Designing a minibinder for HypA

How can a small protein grip a surface that mixes exposed backbone, greasy side chains and charges? This site on HypA, a hydrogenase maturation factor from Bacillota, presents all three where a strand edge runs beside a helix. Every structure and outcome here is computed, and none comes from a binding measurement.

The target sequence: MHELAIMQSVVNVCEREAKSRGFRRVESITLSVGAVSGIVPECLYDFFPTAAKGSVAEGARLVTHTIPASIDCPDCGYSGEISGTECPRCGGWGYKLRQGREFYIESLEVE

The starting binder, 87 residues long: KKINLEGDEDNRELLSLLIEFLNALDEPEIDESIYEEAMELFVELIEVLMRIAKKQGEEDDEGLGKIFRNIERSFREFERKYEEQNQ

A model of the two together, with the target as the first chain:
């Protein structure tokens, strides 16, 4: 539901970088998206053209990389990826999420 | 030319917090726990925005102003929804 607002913020970062570094156009944007961030990368492609219209990022290629969810489980010592809601070693829920909620711009290609 | 932004902690924090904030606002029923989470995220977002603006001479960044206004508007609407659901 908020993909347009998210893409508008990504474009704003691109605009600030353009002003700061002196480039005029973004050719591509690579995003890192956490697996449990609540964002479906495919939906970002639908909203990006609207958000980028009239900006340095207009027409840029949008690329996404998924950051897998991983945990540190203090109950059993498991440290690794998780695909469900339970620690894969002990079945517990008391683990700490080490990564998987991130959303950020990994890199830009500019001219 | 390729610009690597993985090390840009402010932009990473801004975008990640924005996602968490917007997700909290989407909860169909807002109990006290969700309201407190959204408020904490709102405050954190404002602190990050102010930090970024300070580094860049904040008065010149129209885009940060737009982000701030969108966040503030969204939070006020969320507060109104909370009040309606919980008195």
């Amino acid at each position: 539901m908020h993909e347009l607002a998210i893409m508008q913020s990504v474009v704003n970062v691109c605009e600030r970088e353009a002003k700061s570094r002196g480039f005029r156009r973004v050719e591509s944007i690579t995003l890192s998206v956490g697996a449990v961030s609540g964002i479906v990368p495919e939906c970002l492609y639908d909203f990006f053209p609207t958000a980028a219209k009239g900006s340095v990022a207009e027409g840029a290629r949008l690329v996404t990389h998924t950051i897998p969810a991983s945990i540190d489980c203090p109950d059993c010592g498991y440290s690794g990826e998780i695909s469900g809601t339970e620690c894969p070693r002990c079945g517990g829920w008391g683990y700490k999420l080490r990564q998987g909620r991130e959303f950020y711009i990994e890199s830009l290609e500019v001219e | 030319k390729k610009i690597n932004l993985e090390g840009d902690e402010d932009n990473r924090e801004l975008l990640s917090l924005l996602i968490e904030f917007l997700n909290a606002l989407d909860e169909p029923e807002i109990d006290e726990s969700i309201y407190e989470e959204a408020m904490e995220l709102f405050v954190e977002l404002i602190e990050v925005l102010m930090r970024i603006a300070k580094k860049q001479g904040e008065e010149d960044d129209e885009g940060l102003g737009k982000i701030f206004r969108n966040i503030e508007r969204s939070f006020r609407e969320f507060e109104r929804k909370y009040e309606e659901q919980n008195q």

Each variant is compared with the baseline, the best design so far. Mutations are always in the binder.

1. R12 hydrogen-bonds to and lies against target Y104, while D61 forms a salt bridge with target R16. Would R12→V with D61→Q make a stronger or weaker candidate? Neither; predicted binding is about equal, and the baseline stays. V12 still touches Y104, binder E6 joins it, and Q61 has no steady partner. The lost polar links appear dispensable.

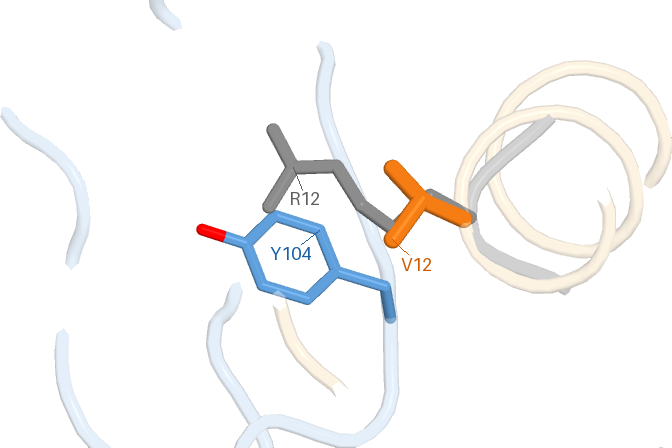
R12→V beside target Y104, with the old side chain gray, the new one orange and the target's residues blue. These views use one predicted model apiece and draw its polar contacts as dashes; only those that persist from model to model count as bonds in the text.

2. Is there any benefit from R12→I, again beside target Y104, with D60→E, where the aspartate grazes target K19? No benefit and no harm are predicted, so neither is kept. I12 rests on Y104, E60 makes no lasting contact, and binder N11 loses its hydrogen bonds to target R16 and E17. Nonpolar contact may be enough at position 12.

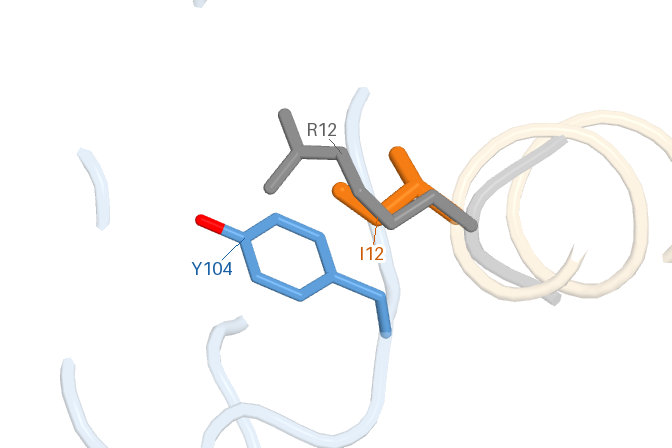
R12→I beside target Y104.

3. I3, in the binder's strand, lies against target R21, F23 and V110; L15, in its first helix, meets target S9, F103, Y104 and I105. Does I3→Q with L15→V help or hurt? It hurts predicted binding badly and is dropped. No reliable bound arrangement emerges. A polar glutamine and a shorter valine could each weaken hydrophobic packing, but their effects cannot be separated.

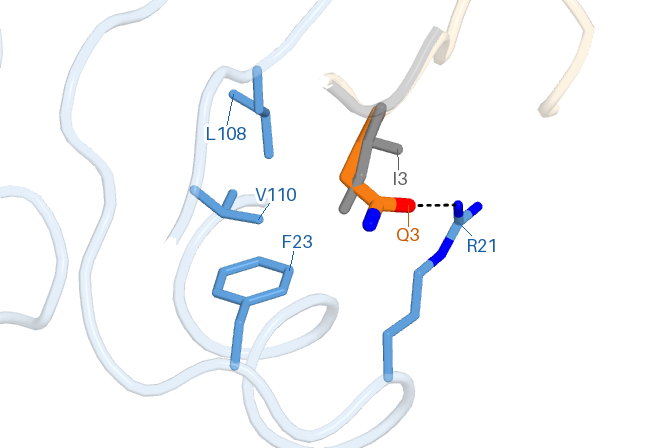
I3→Q with target R21, F23, L108 and V110.

4. In the first helix, I19 sits among target I6, S37, I39 and F103, and D26 hydrogen-bonds to target H2. With I19→H and D26→L, does binding drop? Yes, predicted binding drops, and the baseline stands. H19 bonds to the S37 backbone but leaves I6 and F103, while L26 touches H2 without a hydrogen bond. Histidine may be too polar for this patch, or the lost bond may matter.

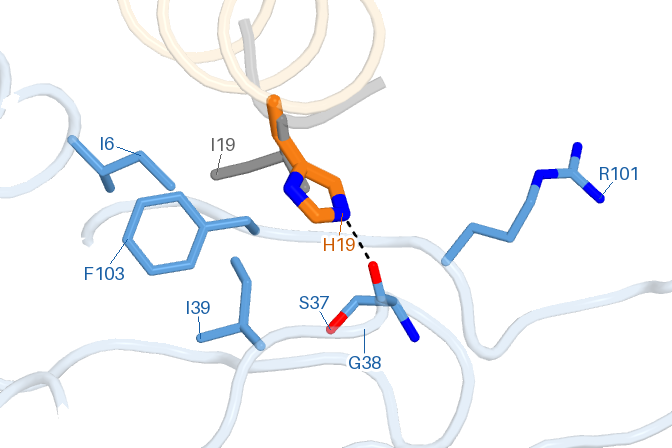
I19→H with target I6, S37, I39 and F103.

5. K2, in the strand, rests on target S107. Would you expect K2→H to destabilise the complex? No, predicted stability stays about the same, and lysine remains. The histidine hydrogen-bonds to target E109 instead, apparently an even trade.

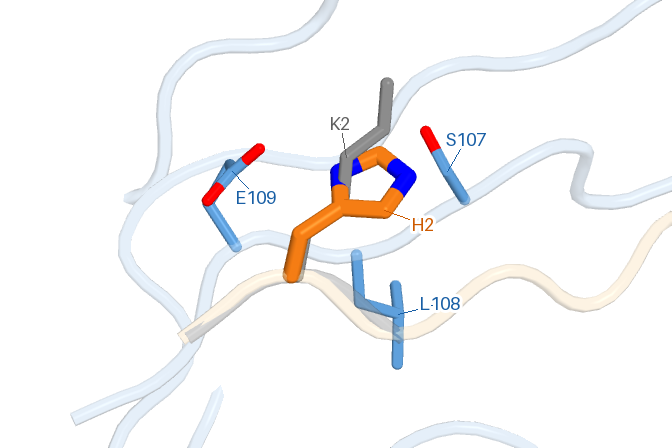
K2→H with target S107, L108 and E109.

6. L5, in the loop after the strand, nestles against target E17, I105 and L108; the backbone of G63, in the third helix, bonds to target N12. Does a variant with L5→W and G63→K bind better or worse than the baseline? Far worse, by prediction, so it is set aside. Without a dependable model of the complex, crowding by either larger side chain is only a guess.

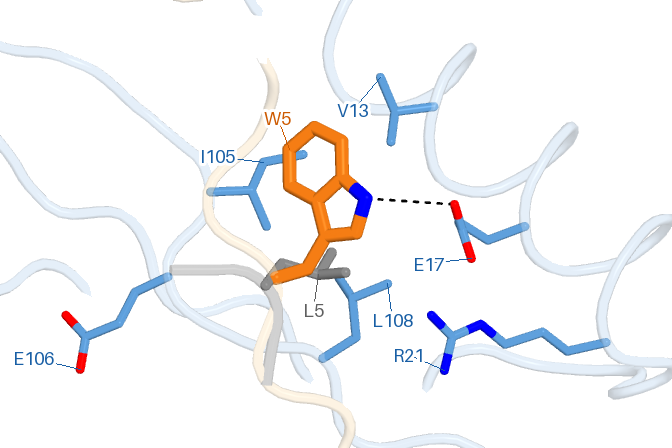
L5→W with target E17, I105, L108 and their neighbors.

7. Would L5→K alone, replacing that leucine against target E17, I105 and L108, make a stronger or weaker candidate? Much weaker, the prediction says, and leucine stays. K5 gains a salt bridge with E17 but loses L108 and approaches the positive target R21. Hydrogen bonds from binder R12 and S16 to target Y104 and F103 also vanish. A salt bridge seems a poor substitute for leucine's nonpolar fit.

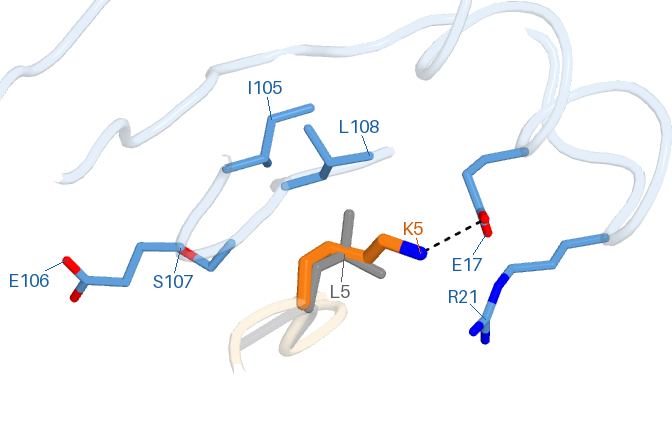
L5→K with target E17, R21, I105 and L108.

8. N23, in the first helix, hydrogen-bonds to the backbone of target S37, and D26 to target H2. Is there any benefit from N23→S with D26→L? None; the pair is a predicted liability and is discarded. S23 only brushes S37, both bonds disappear, and binder R12 and S16 each lose a hydrogen bond too. These polar links may steady the helix. D26→L now features in two weaker variants, though never alone.

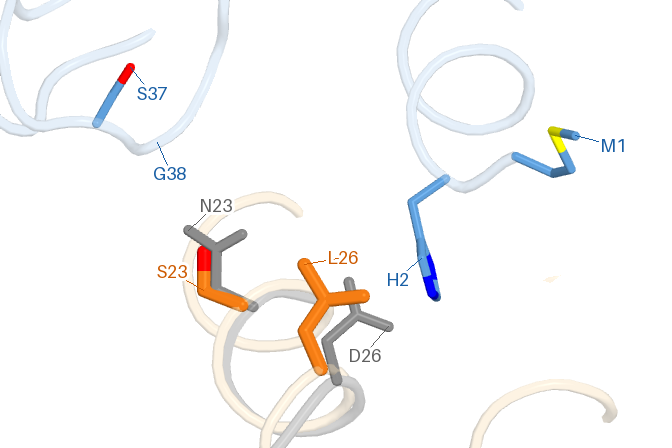
D26→L and N23→S with target M1, H2, S37 and G38.

9. K1 lies on target V110 and pairs with its backbone; I19 contacts target I6, S37, I39 and F103. Does K1→S with I19→V help or hurt? It helps predicted binding, and this variant becomes the baseline. S1 keeps just the backbone bond. V19 gives up S37 but, unlike histidine, retains all three hydrophobic partners. Valine may fit more comfortably, although either mutation could be responsible.

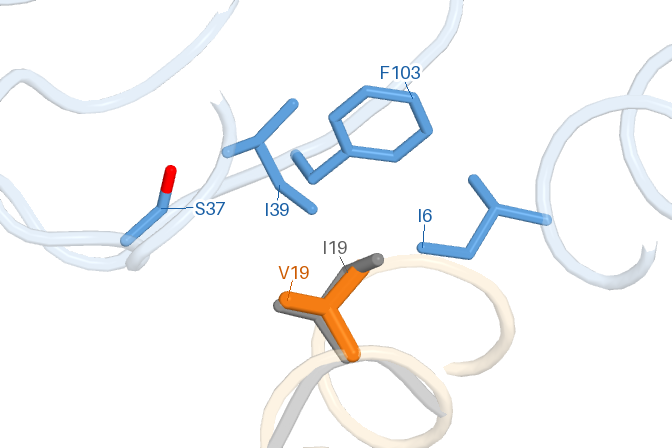
I19→V with target I6, S37, I39 and F103.

10. L22, in the first helix, touches target H2 and I6. With L22→Y, does binding drop? No, predicted binding climbs, and the mutation joins the baseline. Y22 keeps both partners and reaches target A5, while binder D61 regains packing against target R16. The larger ring probably covers more of the start of the target helix.

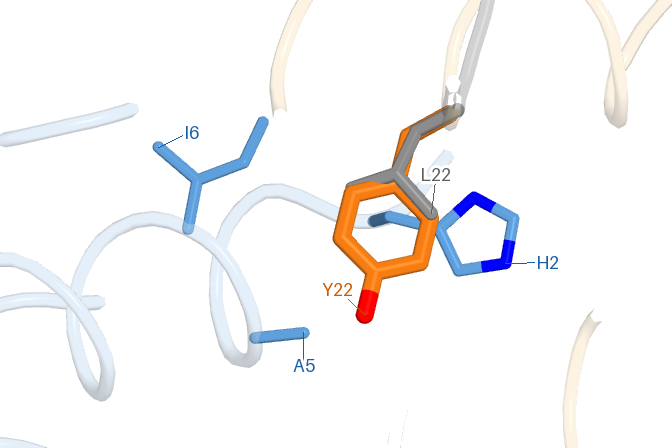
L22→Y with target H2, A5 and I6.

11. S16, in the first helix, hydrogen-bonds to the backbone of target F103; I52, in the second, skims target R16. Would you expect S16→T with I52→M to destabilise the complex? No, it is predicted to be stabilised, and both mutations carry forward. T16 keeps the bonds and adds contact with target E102. M52 lies against R16 and bonds to it through its own backbone. Binder Q56 also meets R16, and binder K66 and I67 meet target N12, though binder N11 leaves target V13. Fuller packing around either mutation could explain the gain.

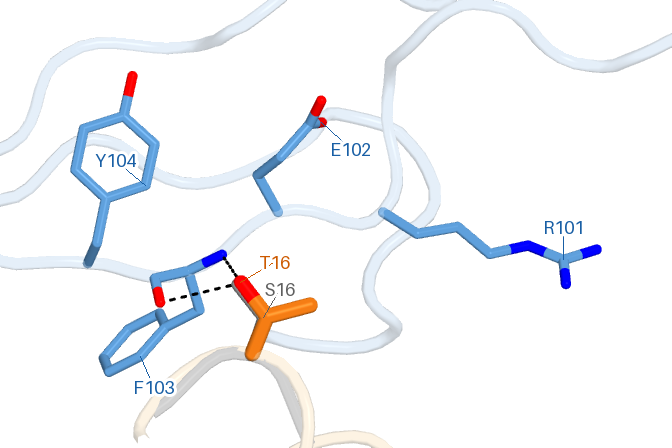
S16→T with target R101, E102, F103 and Y104.

12. I3 contacts target R21, F23 and V110 and pairs with the backbone of target L108. Does the I3→V variant bind better or worse? Neither; it is computed to be about the same, so isoleucine stays. V3 loses F23, and binder M52 and Q56 stop packing against target R16. Valine keeps the strand pairing and a nonpolar surface, which apparently suffices.

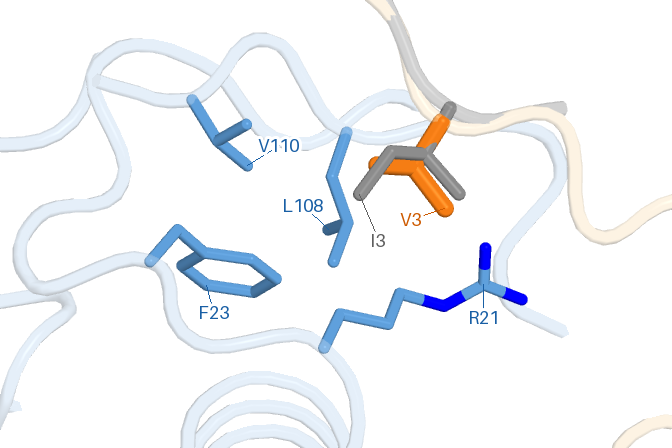
I3→V with target R21, F23, L108 and V110.

13. L14 and L18, in the first helix, make only glancing contact with target V13 and S9, respectively. Would L14→K with L18→K make a stronger or weaker candidate? Far weaker, by prediction, and the baseline is unchanged. No trustworthy complex emerges, and such faint contacts do not explain the loss. The leucines may support the binder's own core, where burying charge would be costly.

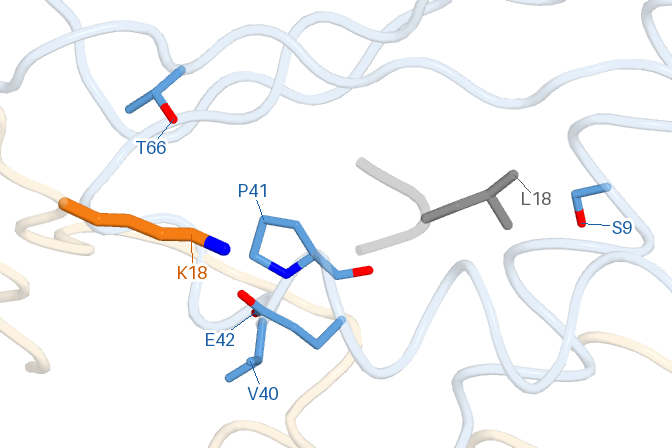
L18→K, laid onto the baseline's pose, with target S9, V40, P41, E42 and T66.

14. L15 now touches target S9, V10, F103, Y104 and I105. Is there any benefit from L15→F? Neither benefit nor harm is predicted, and leucine is retained. F15 gains target V13 and loses Y104, suggesting that this patch accepts a larger hydrophobic group without rewarding it.

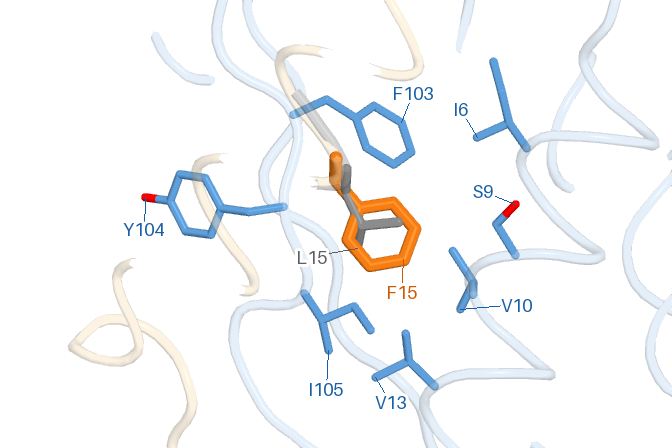
L15→F with target S9, V10, V13, F103, Y104 and I105.

15. N86, at the end of the third helix, has no persistent contact with the target. Does N86→H help or hurt? Neither, in the prediction, so it is not adopted. H86 also finds no partner, which probably explains the result. Binder M52 and Q56 lose their contacts with target R16 at no evident cost.

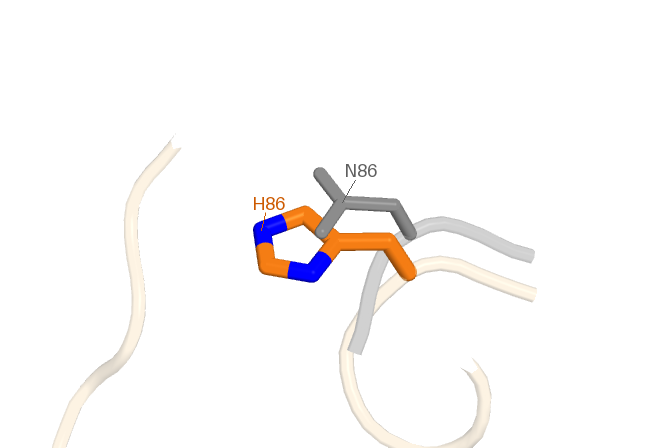
N86→H, with no target residue close enough to draw.

16. L15 sits between the target's helix and strand, while loop residue E58 has no regular target partner. With L15→F and E58→D, does binding drop? No, predicted binding holds steady, and the baseline stays. F15 again exchanges target Y104 for V13, and D58 just grazes target K19, seemingly too lightly to matter.

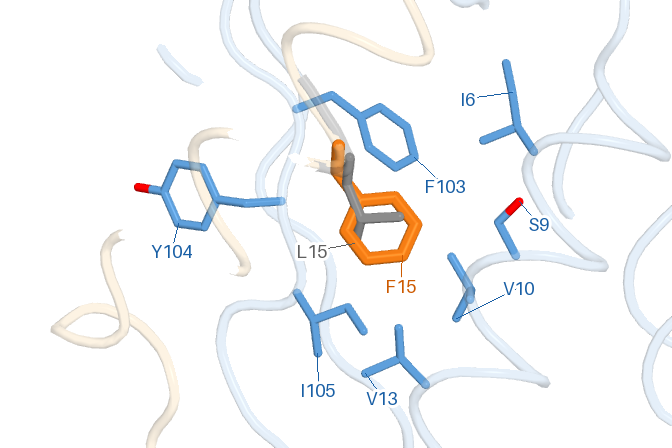
L15→F among target V10, V13, F103, Y104 and I105.

The best design overall is variant 11, which carries K1→S, S16→T, I19→V, L22→Y and I52→M. It is predicted to bind far better than the starting design, with a confidently modelled interface.

Its sequence: SKINLEGDEDNRELLTLLVEFYNALDEPEIDESIYEEAMELFVELIEVLMRMAKKQGEEDDEGLGKIFRNIERSFREFERKYEEQNQ

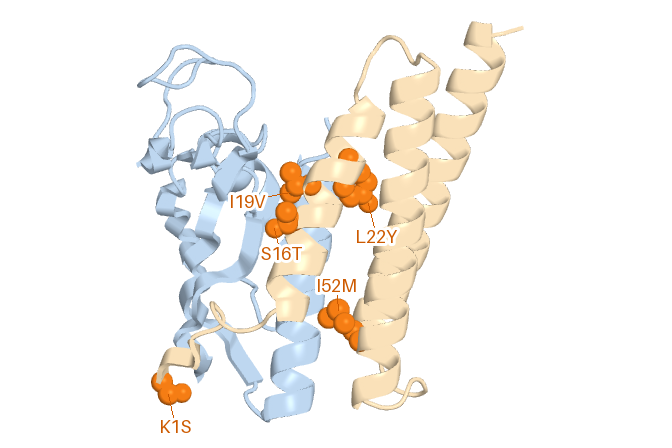
The final complex, with the target pale blue, the binder pale orange and side chains that differ from the start as orange spheres.

What does this target want from a binder? The predictions favor backbone pairing from binder positions 1 to 6 along the target's strand edge, backed by nonpolar side chains: isoleucine or valine at 3 and leucine at 5. Along the first helix, they favor leucine or phenylalanine at 15, a compact hydrophobic residue at 19, and tyrosine at 22, the one gain traced to a single mutation. The best model also has hydrogen bonds from binder T16, N23 and D26 to target F103, S37 and H2, with binder M52 against target R16, although their individual worth is unresolved.

Binder positions 2, 12, 58, 60, 61 and 86 tolerate the replacements tried. The predictions argue against lysine at 5, even with a salt bridge on offer. Paired mutations also counsel caution about polar residues at 3 or 19, a shorter side chain at 15, extra bulk at 5 or 63, lysines at 14 and 18, and giving up the hydrogen bonds at 23 and 26.